Side-chain replacements in a nanobody against a Rhodoplanes heme-binding protein

Our target was the heme-binding protein from Rhodoplanes sp. Z2-YC6860, or possibly one domain of it: MKDCIMRSSSTAAAYLIATVALLQPAHAEPPQGVVMVRDLSLQLAKQIAQAALDHCRAQNFKVGVSVVDRGAHVLISIRDDGTAHHVIELAERKAYTARIFRQTTGQFVDRIISNPRSQGLKDTKGVLASLGGVPIKVGDDTIGSVGVSGAPGGQNDEDCAAAGVAKVADQLK

The starting binder was this nanobody, numbered sequentially rather than by an antibody scheme: QVQLVESGGGLVQAGGSLRLSCAASGSISSNSIMGWYRQAPGKQRELVAAIINGRVIYYADSVKGRFTLSRDNAKNTVYLQMNSLKPEDTAVYYCNVNLSPDYWGQGTQVTVSS

Structure prediction before any mutation:
């Protein structure tokens, strides 16, 4: 007679445990042989490049702009009429730097100045410790970057790069 | 790590003004991009304004001429002065650093009544 009551209580507890397990089936993921990452599209890269160029033009600055993807591969480079032939190389290196270090090149320069032990980072191949590079982010995920060169002073270059990203900020998902 | 605290929201009648503040703590470079986003009910978040190193580099078309973004470097604070407010400005307003739209604080509610 005592066994029926204990079985009823144990059955109710086991029922609740089984119900919770059935309501929360964690789907087992197979071992991952590949990863999925967000990457910058050419469609957005074109808009970023044009918006950066337009921001500089509004201030009568003639610049080169380079936009790179997650892998730091160039998606687009454009340069304004009459700019020096080096502006594209410099813009690409600023974009590369912002992509690799996941910060504006202004922030990177500040890091180098304030931390003498970080000085060797500027010796990384393809890096340029000069203002004008801005990363393109979705949360903590850096999916590309933009670099600008040719304005008077690197701060003006970086303003134009930042304006390029701001133009498409609502589309970064 | 940077922490952002938004304030200055409230209820206001159409045509009124509000001033939003975002105080930043932690390590912030003057070369950081700071901005304001907003999200109205049932709408996606949108960038409203952005500033780098004391220079405004973006205003949304819907707010140009009505909103003014400024930065006080001594207080490590950005301000959004919102004038001539309209009911369509009703939203939660979020401060942001480096245009990184996945990291949001609590925000500050702005409600504009007709």
């Amino acid at each position: 007679m005592k066994d029926c009551i204990m079985r009823s209580s144990s059955t109710a507890a086991a029922y609740l445990i089984a119900t919770v397990a059935l309501l929360q089936p964690a789907h087992a993921e197979p071992p991952q042989g590949v990863v999925m990452v967000r990457d910058l599209s050419l469609q957005l890269a074109k808009q970023i490049a044009q918006a950066a160029l337009d921001h500089c033009r509004a201030q009568n600055f003639k610049v080169g702009v380079s936009v790179v993807d997650r892998g730091a591969h160039v998606l687009i480079s454009i340069r304004d009429d009459g700019t020096a032939h080096h502006v594209i190389e410099l813009a690409e290196r600023k974009a590369y730097t912002a992509r690799i270090f996941r910060q504006t090149t202004g922030q990177f320069v500040d890091r180098i100045i304030s931390n003498p032990r970080s000085q060797g980072l500027k010796d990384t191949k393809g890096v340029l410790a000069s203002l004008g590079g801005v990363p393109i982010k979705v949360g903590d995920d850096t999916i590309g970057s933009v670099g600008v060169s040719g304005a008077p002073g690197g701060q003006n270059d970086e303003d134009c790069a930042a304006a390029g990203v701001a133009k498409v900020a609502d589309q970064l998902k | 790590q940077v922490q952002l605290v938004e304030s200055g929201g409230g209820l206001v009648q159409a045509g009124g003004s509000l001033r939003l503040s975002c105080a930043a703590s932690g390590s912030i470079s003057s070369n950081s991009i700071m901005g304001w986003y907003r999200q109205a009910p049932g709408k996606q978040r949108e960038l409203v304004a952005a500033i780098i190193n004391g220079r405004v580099i973006y205003y949304a078309d819907s707010v140009k001429g009505r909103f003014t973004l400024s930065r006080d470097n001594a207080k490590n604070t950005v301000y959004l002065q919102m004038n001539s407010l309209k009911p369509e400005d009703t939203a939660v307003y979020y401060c942001n650093v480096n245009l990184s739209p996945d990291y949001w604080g609590q925000g500050t509610q702005v409600t504009v009544s007709s």

All structures and outcomes here came from a prediction model, not from measurement, and real binding may differ.

We began with p.Ile52Tyr, in the binder's second binding loop, CDR2. With this replacement in place, the binder was predicted to underperform the parent sequence, meaning the best design so far. Ile52 had rested against target Glu158 and Asp159. Tyrosine hydrogen-bonded to Glu158 and traded Asp159 for target Ala162, while the backbone of binder Ile57 gained a bond to target His55. Over in CDR1, however, binder Asn31 and Ser32 lost their hold on target Gly106 and Gln107. The larger ring may have cost more there than it earned locally, and it was dropped.

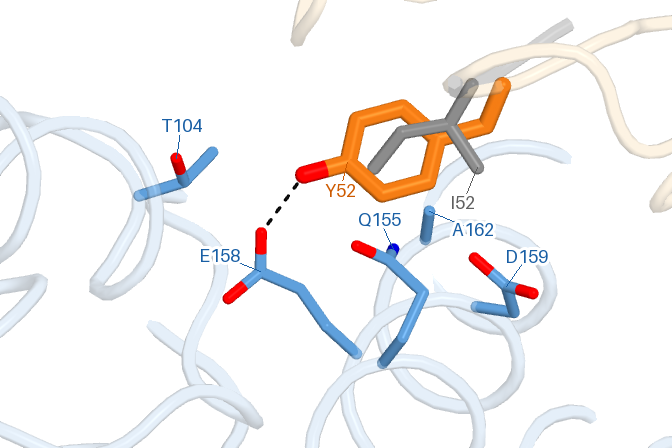
Here is p.Ile52Tyr near target Glu158, Asp159 and Ala162, with the old side chain gray, the new one orange and the target's residues blue. These views use one predicted model apiece and draw its polar contacts as dashes; the text counts only contacts that most of the models share.

The next step was p.Arg55Tyr, also in CDR2. The binder ended up with far worse predicted binding, so arginine stayed. Arg55 had formed a salt bridge with target Asp159, and with tyrosine the model could not place the binder reliably. A rigid, neutral ring was plausibly a poor substitute for a flexible, positive side chain beside that carboxylate.

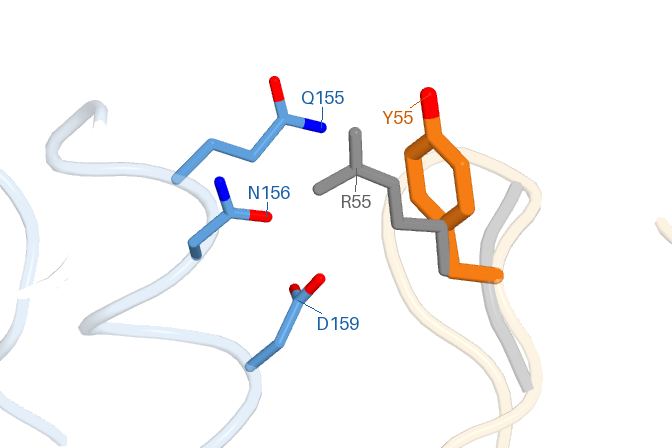
The p.Arg55Tyr variant is laid onto the parent's pose, beside target Gln155, Asn156 and Asp159.

Then p.Arg55Ile and p.Tyr58Leu came together in CDR2. In this variant, the modelled interaction was greatly weakened, and neither was kept. Isoleucine could not reproduce the salt bridge to target Asp159, and leucine replaced a ring that had lain against target Ala166. No dependable complex emerged, and we could not divide the blame between the two.

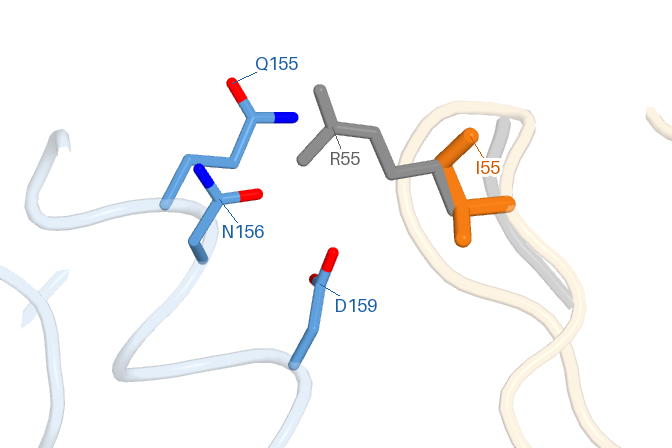
The p.Arg55Ile replacement is overlaid on the parent's pose, with target Gln155, Asn156 and Asp159.

Still in CDR2, we came to p.Asn53Ile. Its predicted affinity fell far below that of the parent sequence. Asn53 had leaned on target Gln155 and hydrogen-bonded to it. Isoleucine offered similar size but no polar group, which may explain why the binder's position became uncertain. Asparagine remained.

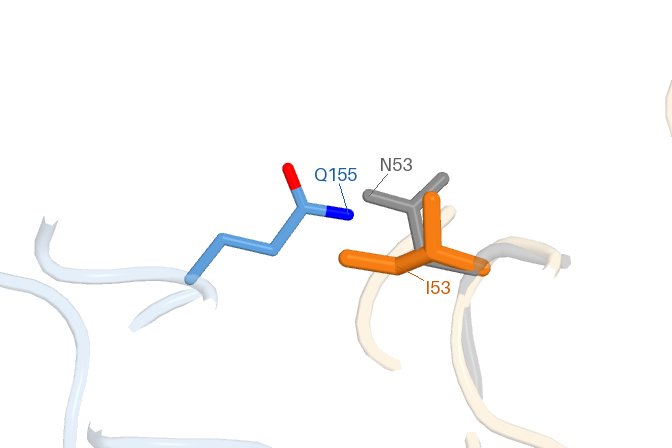
The p.Asn53Ile variant is superposed on the parent's pose, next to target Gln155.

The following step moved to CDR3, with p.Tyr103Met. This complex was expected to hold together much less tightly than the parent's, and the replacement was discarded. Tyr103 had covered target Gly139 and hydrogen-bonded to target Asp140, both in a loop. The variant gave no trustworthy structure, but methionine had neither the flat ring nor the hydroxyl that probably served those contacts.

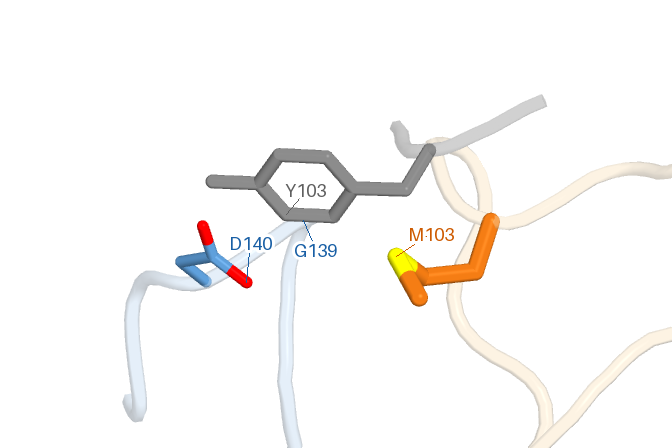
This view shows p.Tyr103Met with target Gly139 and Asp140.

Nearby in CDR3 came p.Ser100Ile. Against the target, this variant performed far worse in the prediction than the parent sequence, which stood unchanged. Ser100 had hydrogen-bonded to the backbone of target Gly139. With isoleucine the model found no convincing arrangement, perhaps because a branched hydrocarbon left that backbone without its polar partner.

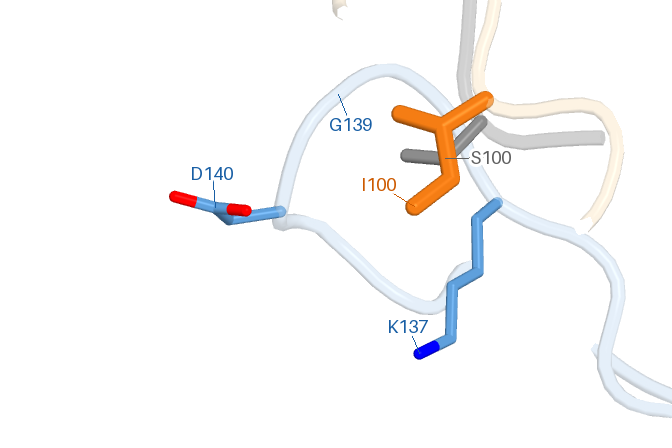
Here p.Ser100Ile appears beside target Lys137, Gly139 and Asp140.

Back in CDR2, the next replacement was p.Ile57Leu. With it in place, the binder was predicted to fall far short of the parent sequence, and it was set aside. Ile57 had nestled among target His55, Asp159, Ala162 and Ala163, all in helices. Leucine merely moved the side chain's branch one carbon outward, yet the binder no longer docked with any certainty. That suggested shape mattered here as well as hydrophobicity.

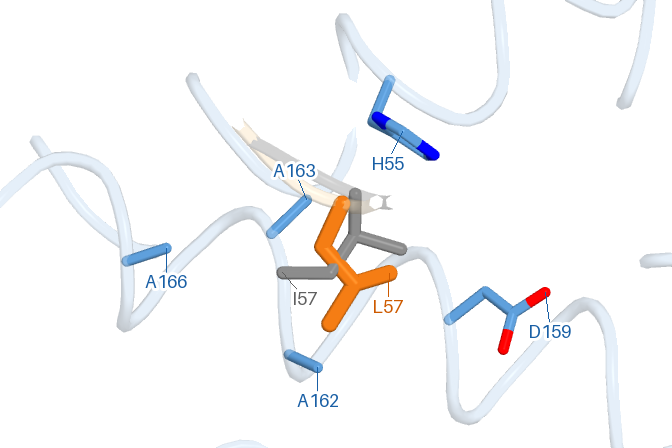
The p.Ile57Leu variant is laid onto the parent's pose, among target His55, Asp159, Ala162 and Ala163.

The same exchange followed elsewhere in CDR2, as p.Ile52Leu. The binder ended up with better predicted binding, and this became the parent sequence. Leu52 touched target Glu158 and Asp159 just as isoleucine had, so the contacts did not explain the gain. Possibly leucine fitted the carbon portions of those acidic side chains more comfortably, without the bulk of tyrosine.

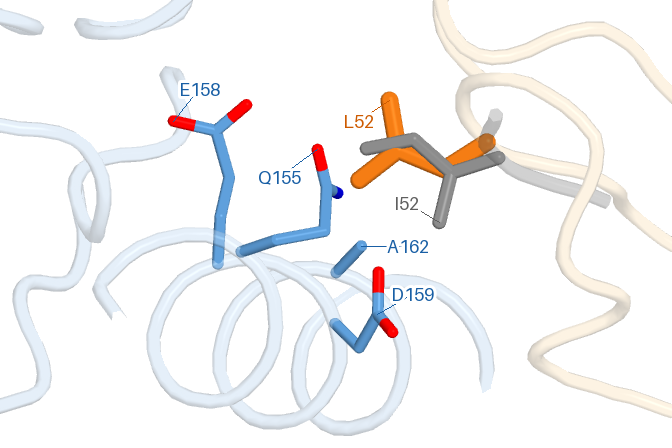
This close-up shows p.Ile52Leu with target Gln155, Glu158, Asp159 and Ala162.

Next came p.Ser100Asn, in CDR3. In this variant, the computed interaction was strengthened, and the replacement was carried forward alongside Leu52. Asn100 kept the hydrogen bond to the backbone of target Gly139 and also settled against that residue, while binder Pro101 gained contact with target Val138. Recall that isoleucine had fared badly here. A somewhat larger side chain seemed welcome, provided it could still form the hydrogen bond.

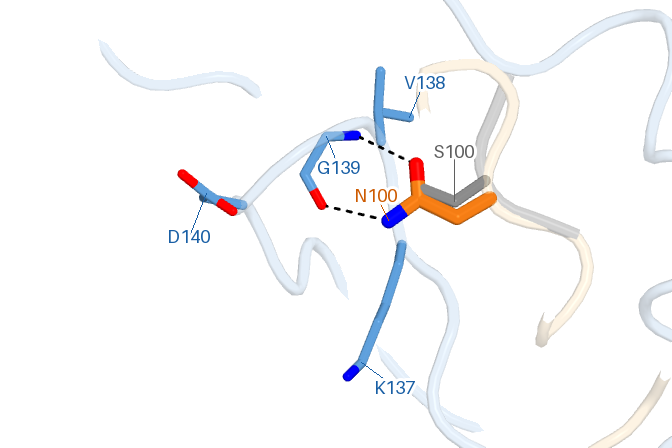
Here is p.Ser100Asn alongside target Lys137, Val138, Gly139 and Asp140.

A little further along CDR3 was p.Asp102Asn. Predicted affinity diminished relative to the parent sequence, so aspartate stayed. Asp102 had sat against target Gly139 and hydrogen-bonded to its backbone, whereas Asn102 bonded to it through its own backbone, and the binder shifted. Binder Ser29 reached target Gln107, and binder Tyr37 reached target Ala166 and Ala169. But binder Asn31 and Ser32 let go of target Gly106, Asp110 and Gln107. The carboxylate may have helped set the orientation of the whole nanobody.

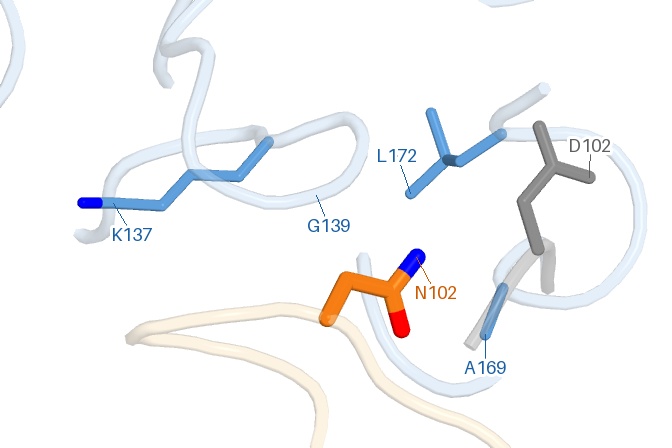
For p.Asp102Asn, the parent is laid onto the variant's pose, near target Lys137, Gly139, Ala169 and Leu172.

We then turned to CDR1 and p.Ser29Tyr. This complex was predicted to be much less tight than the parent's, and serine was retained. Ser29 had only grazed target Gln107 and Asp110, so lost contacts hardly explained the result, and the variant's placement was too uncertain to interpret. There may simply have been no room for a ring.

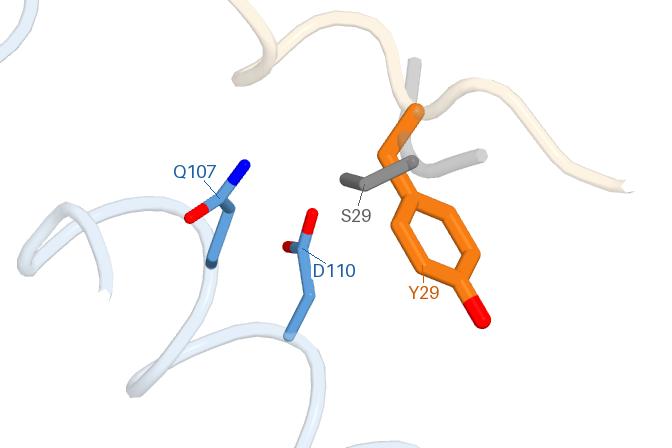
The p.Ser29Tyr variant is overlaid on the parent's pose, by target Gln107 and Asp110.

Another step paired p.Arg55Gln in CDR2 with p.Leu99Val in CDR3. Against the target, this variant was computed to perform far worse than the parent sequence, and both were dropped. In the parent, Arg55 hydrogen-bonded to target Asn156 besides pairing with Asp159, and Leu99 lay on target Val165 and Ala166. Glutamine removed the charge and valine shortened the hydrophobic reach. Either or both could have been why no reliable binding mode appeared.

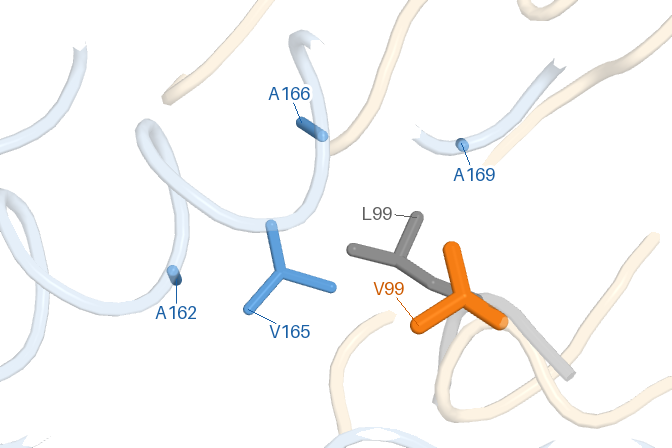
The p.Leu99Val replacement is superposed on the parent's pose, with target Ala162, Val165, Ala166 and Ala169.

That CDR3 position then changed alone, through p.Leu99Tyr. With tyrosine in place, the binder was predicted to underperform the parent sequence by a wide margin, so leucine stayed. The ring kept leucine's contacts with target Val165 and Ala166 and extended to Ala169 and Leu172. Yet the binder moved, and its Asn31 and Ser32 lost their contacts with target Gly106, Asp110 and Gln107. As with tyrosine at binder position 52, extra local contact apparently came at the expense of CDR1.

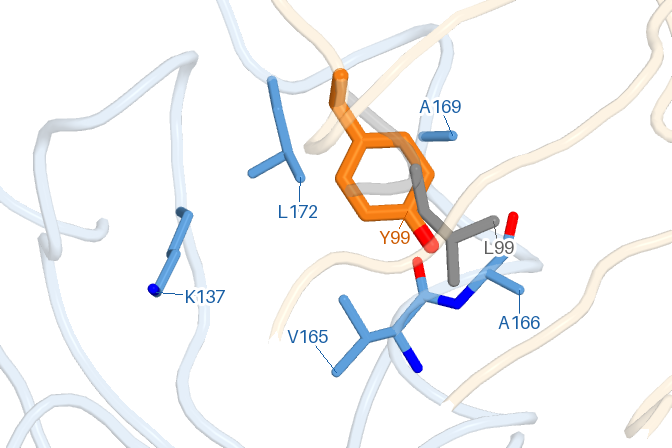
For p.Leu99Tyr, the parent is laid onto the variant's pose, against target Val165, Ala166, Ala169 and Leu172.

The next step combined p.Asn31Gly in CDR1 with p.Ile57Val in CDR2. The binder ended up binding better in the model, and both entered the parent sequence. Asn31 had touched target Gly106 and hydrogen-bonded to target Asp110. Glycine only brushed target Thr104 and Gln107, but binder Ser29 gained a hydrogen bond to Gln107. Val57 kept isoleucine's contacts with target Asp159, Ala162 and Ala163. Glycine may have let its loop relax, and valine preserved the branch near the backbone that leucine had lacked. Neither was tested alone, so neither could claim the credit.

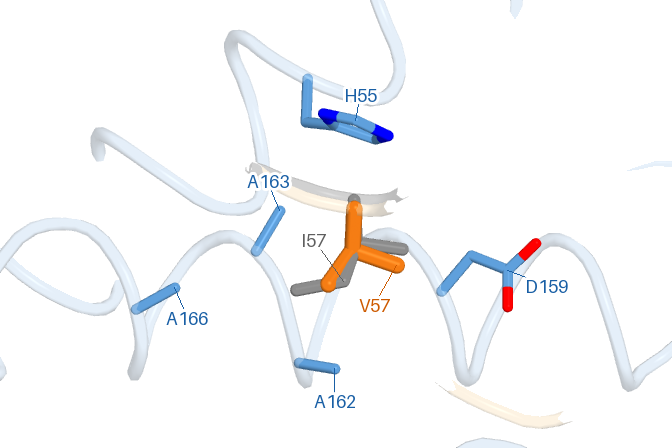
This view shows p.Ile57Val among target His55, Asp159, Ala162 and Ala163.

Then came p.Arg55His, in the binder's CDR2. In this variant, the predicted interaction was roughly preserved, and the parent sequence kept its arginine. Histidine still lay against target Asp159, with a hydrogen bond in place of the salt bridge. The bond to target Asn156 disappeared, as did the one from binder Ser29 to target Gln107. So a salt bridge seemed dispensable when a suitably shaped polar group still engaged Asp159.

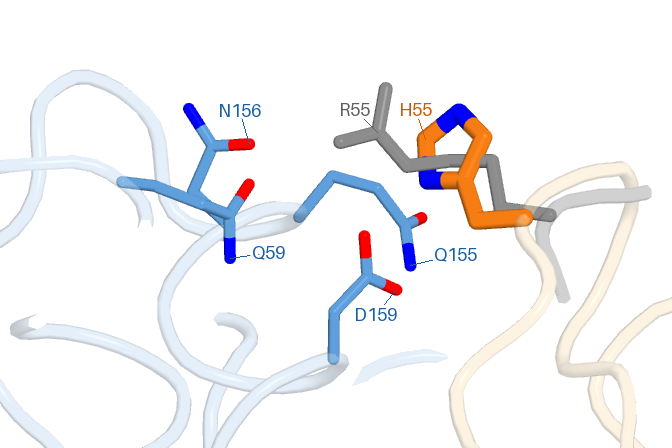
Here p.Arg55His appears with target Gln59, Gln155, Asn156 and Asp159.

Also in CDR2 was p.Val57Asn. Its expected affinity dropped far below that of the parent sequence, and valine stayed. Val57 had fitted against target Asp159, Ala162 and Ala163, whereas asparagine left the model unsure where the binder belonged. An amide facing alanine methyl groups would probably have given up water without finding good hydrogen-bond partners in return.

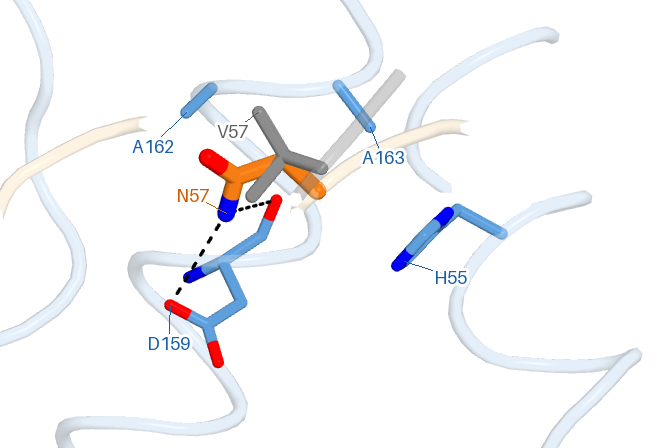
The p.Val57Asn replacement is shown with target His55, Asp159, Ala162 and Ala163.

The best design overall carried p.Asn31Gly, p.Ile52Leu, p.Ile57Val and p.Ser100Asn. It had a confidently modelled interface and was predicted to bind far better than the starting nanobody. This was its sequence: QVQLVESGGGLVQAGGSLRLSCAASGSISSGSIMGWYRQAPGKQRELVAAILNGRVVYYADSVKGRFTLSRDNAKNTVYLQMNSLKPEDTAVYYCNVNLNPDYWGQGTQVTVSS

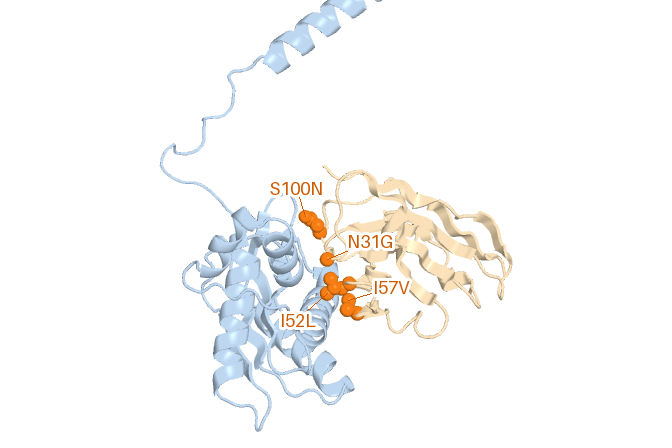
The whole final complex is shown with the target pale blue, the binder pale orange and the side chains that differ from the start as orange spheres.

So what did this target want from a binder? Along its helical surface from Glu158 to Ala169, the predictions favored hydrophobic side chains of the proper shape: leucine at binder positions 52 and 99, and a compact, beta-branched valine or isoleucine at 57. Binder Ile33, Leu47 and Tyr58 also rested on that surface, though they were never varied.

Around that patch, the predictions favored polar partners. Binder position 55 did best with arginine or histidine facing target Asp159, and position 53 with asparagine rather than isoleucine. The target loop at Gly139 and Asp140 was held by binder Asn100, Asp102 and Tyr103, with binder Pro101 against neighboring target Val138. In CDR1, the small side chains of Ser29 and Ser32 hydrogen-bonded to target Gln107.

The predictions argued against tyrosine at binder positions 29, 52, 55 and 99, against leucine or asparagine at 57, against neutralizing Asp102 to asparagine, and against removing the hydrogen-bonding groups at 53, 100 and 103. On the whole, they favored modest adjustments of fit that kept all three binding loops on the target.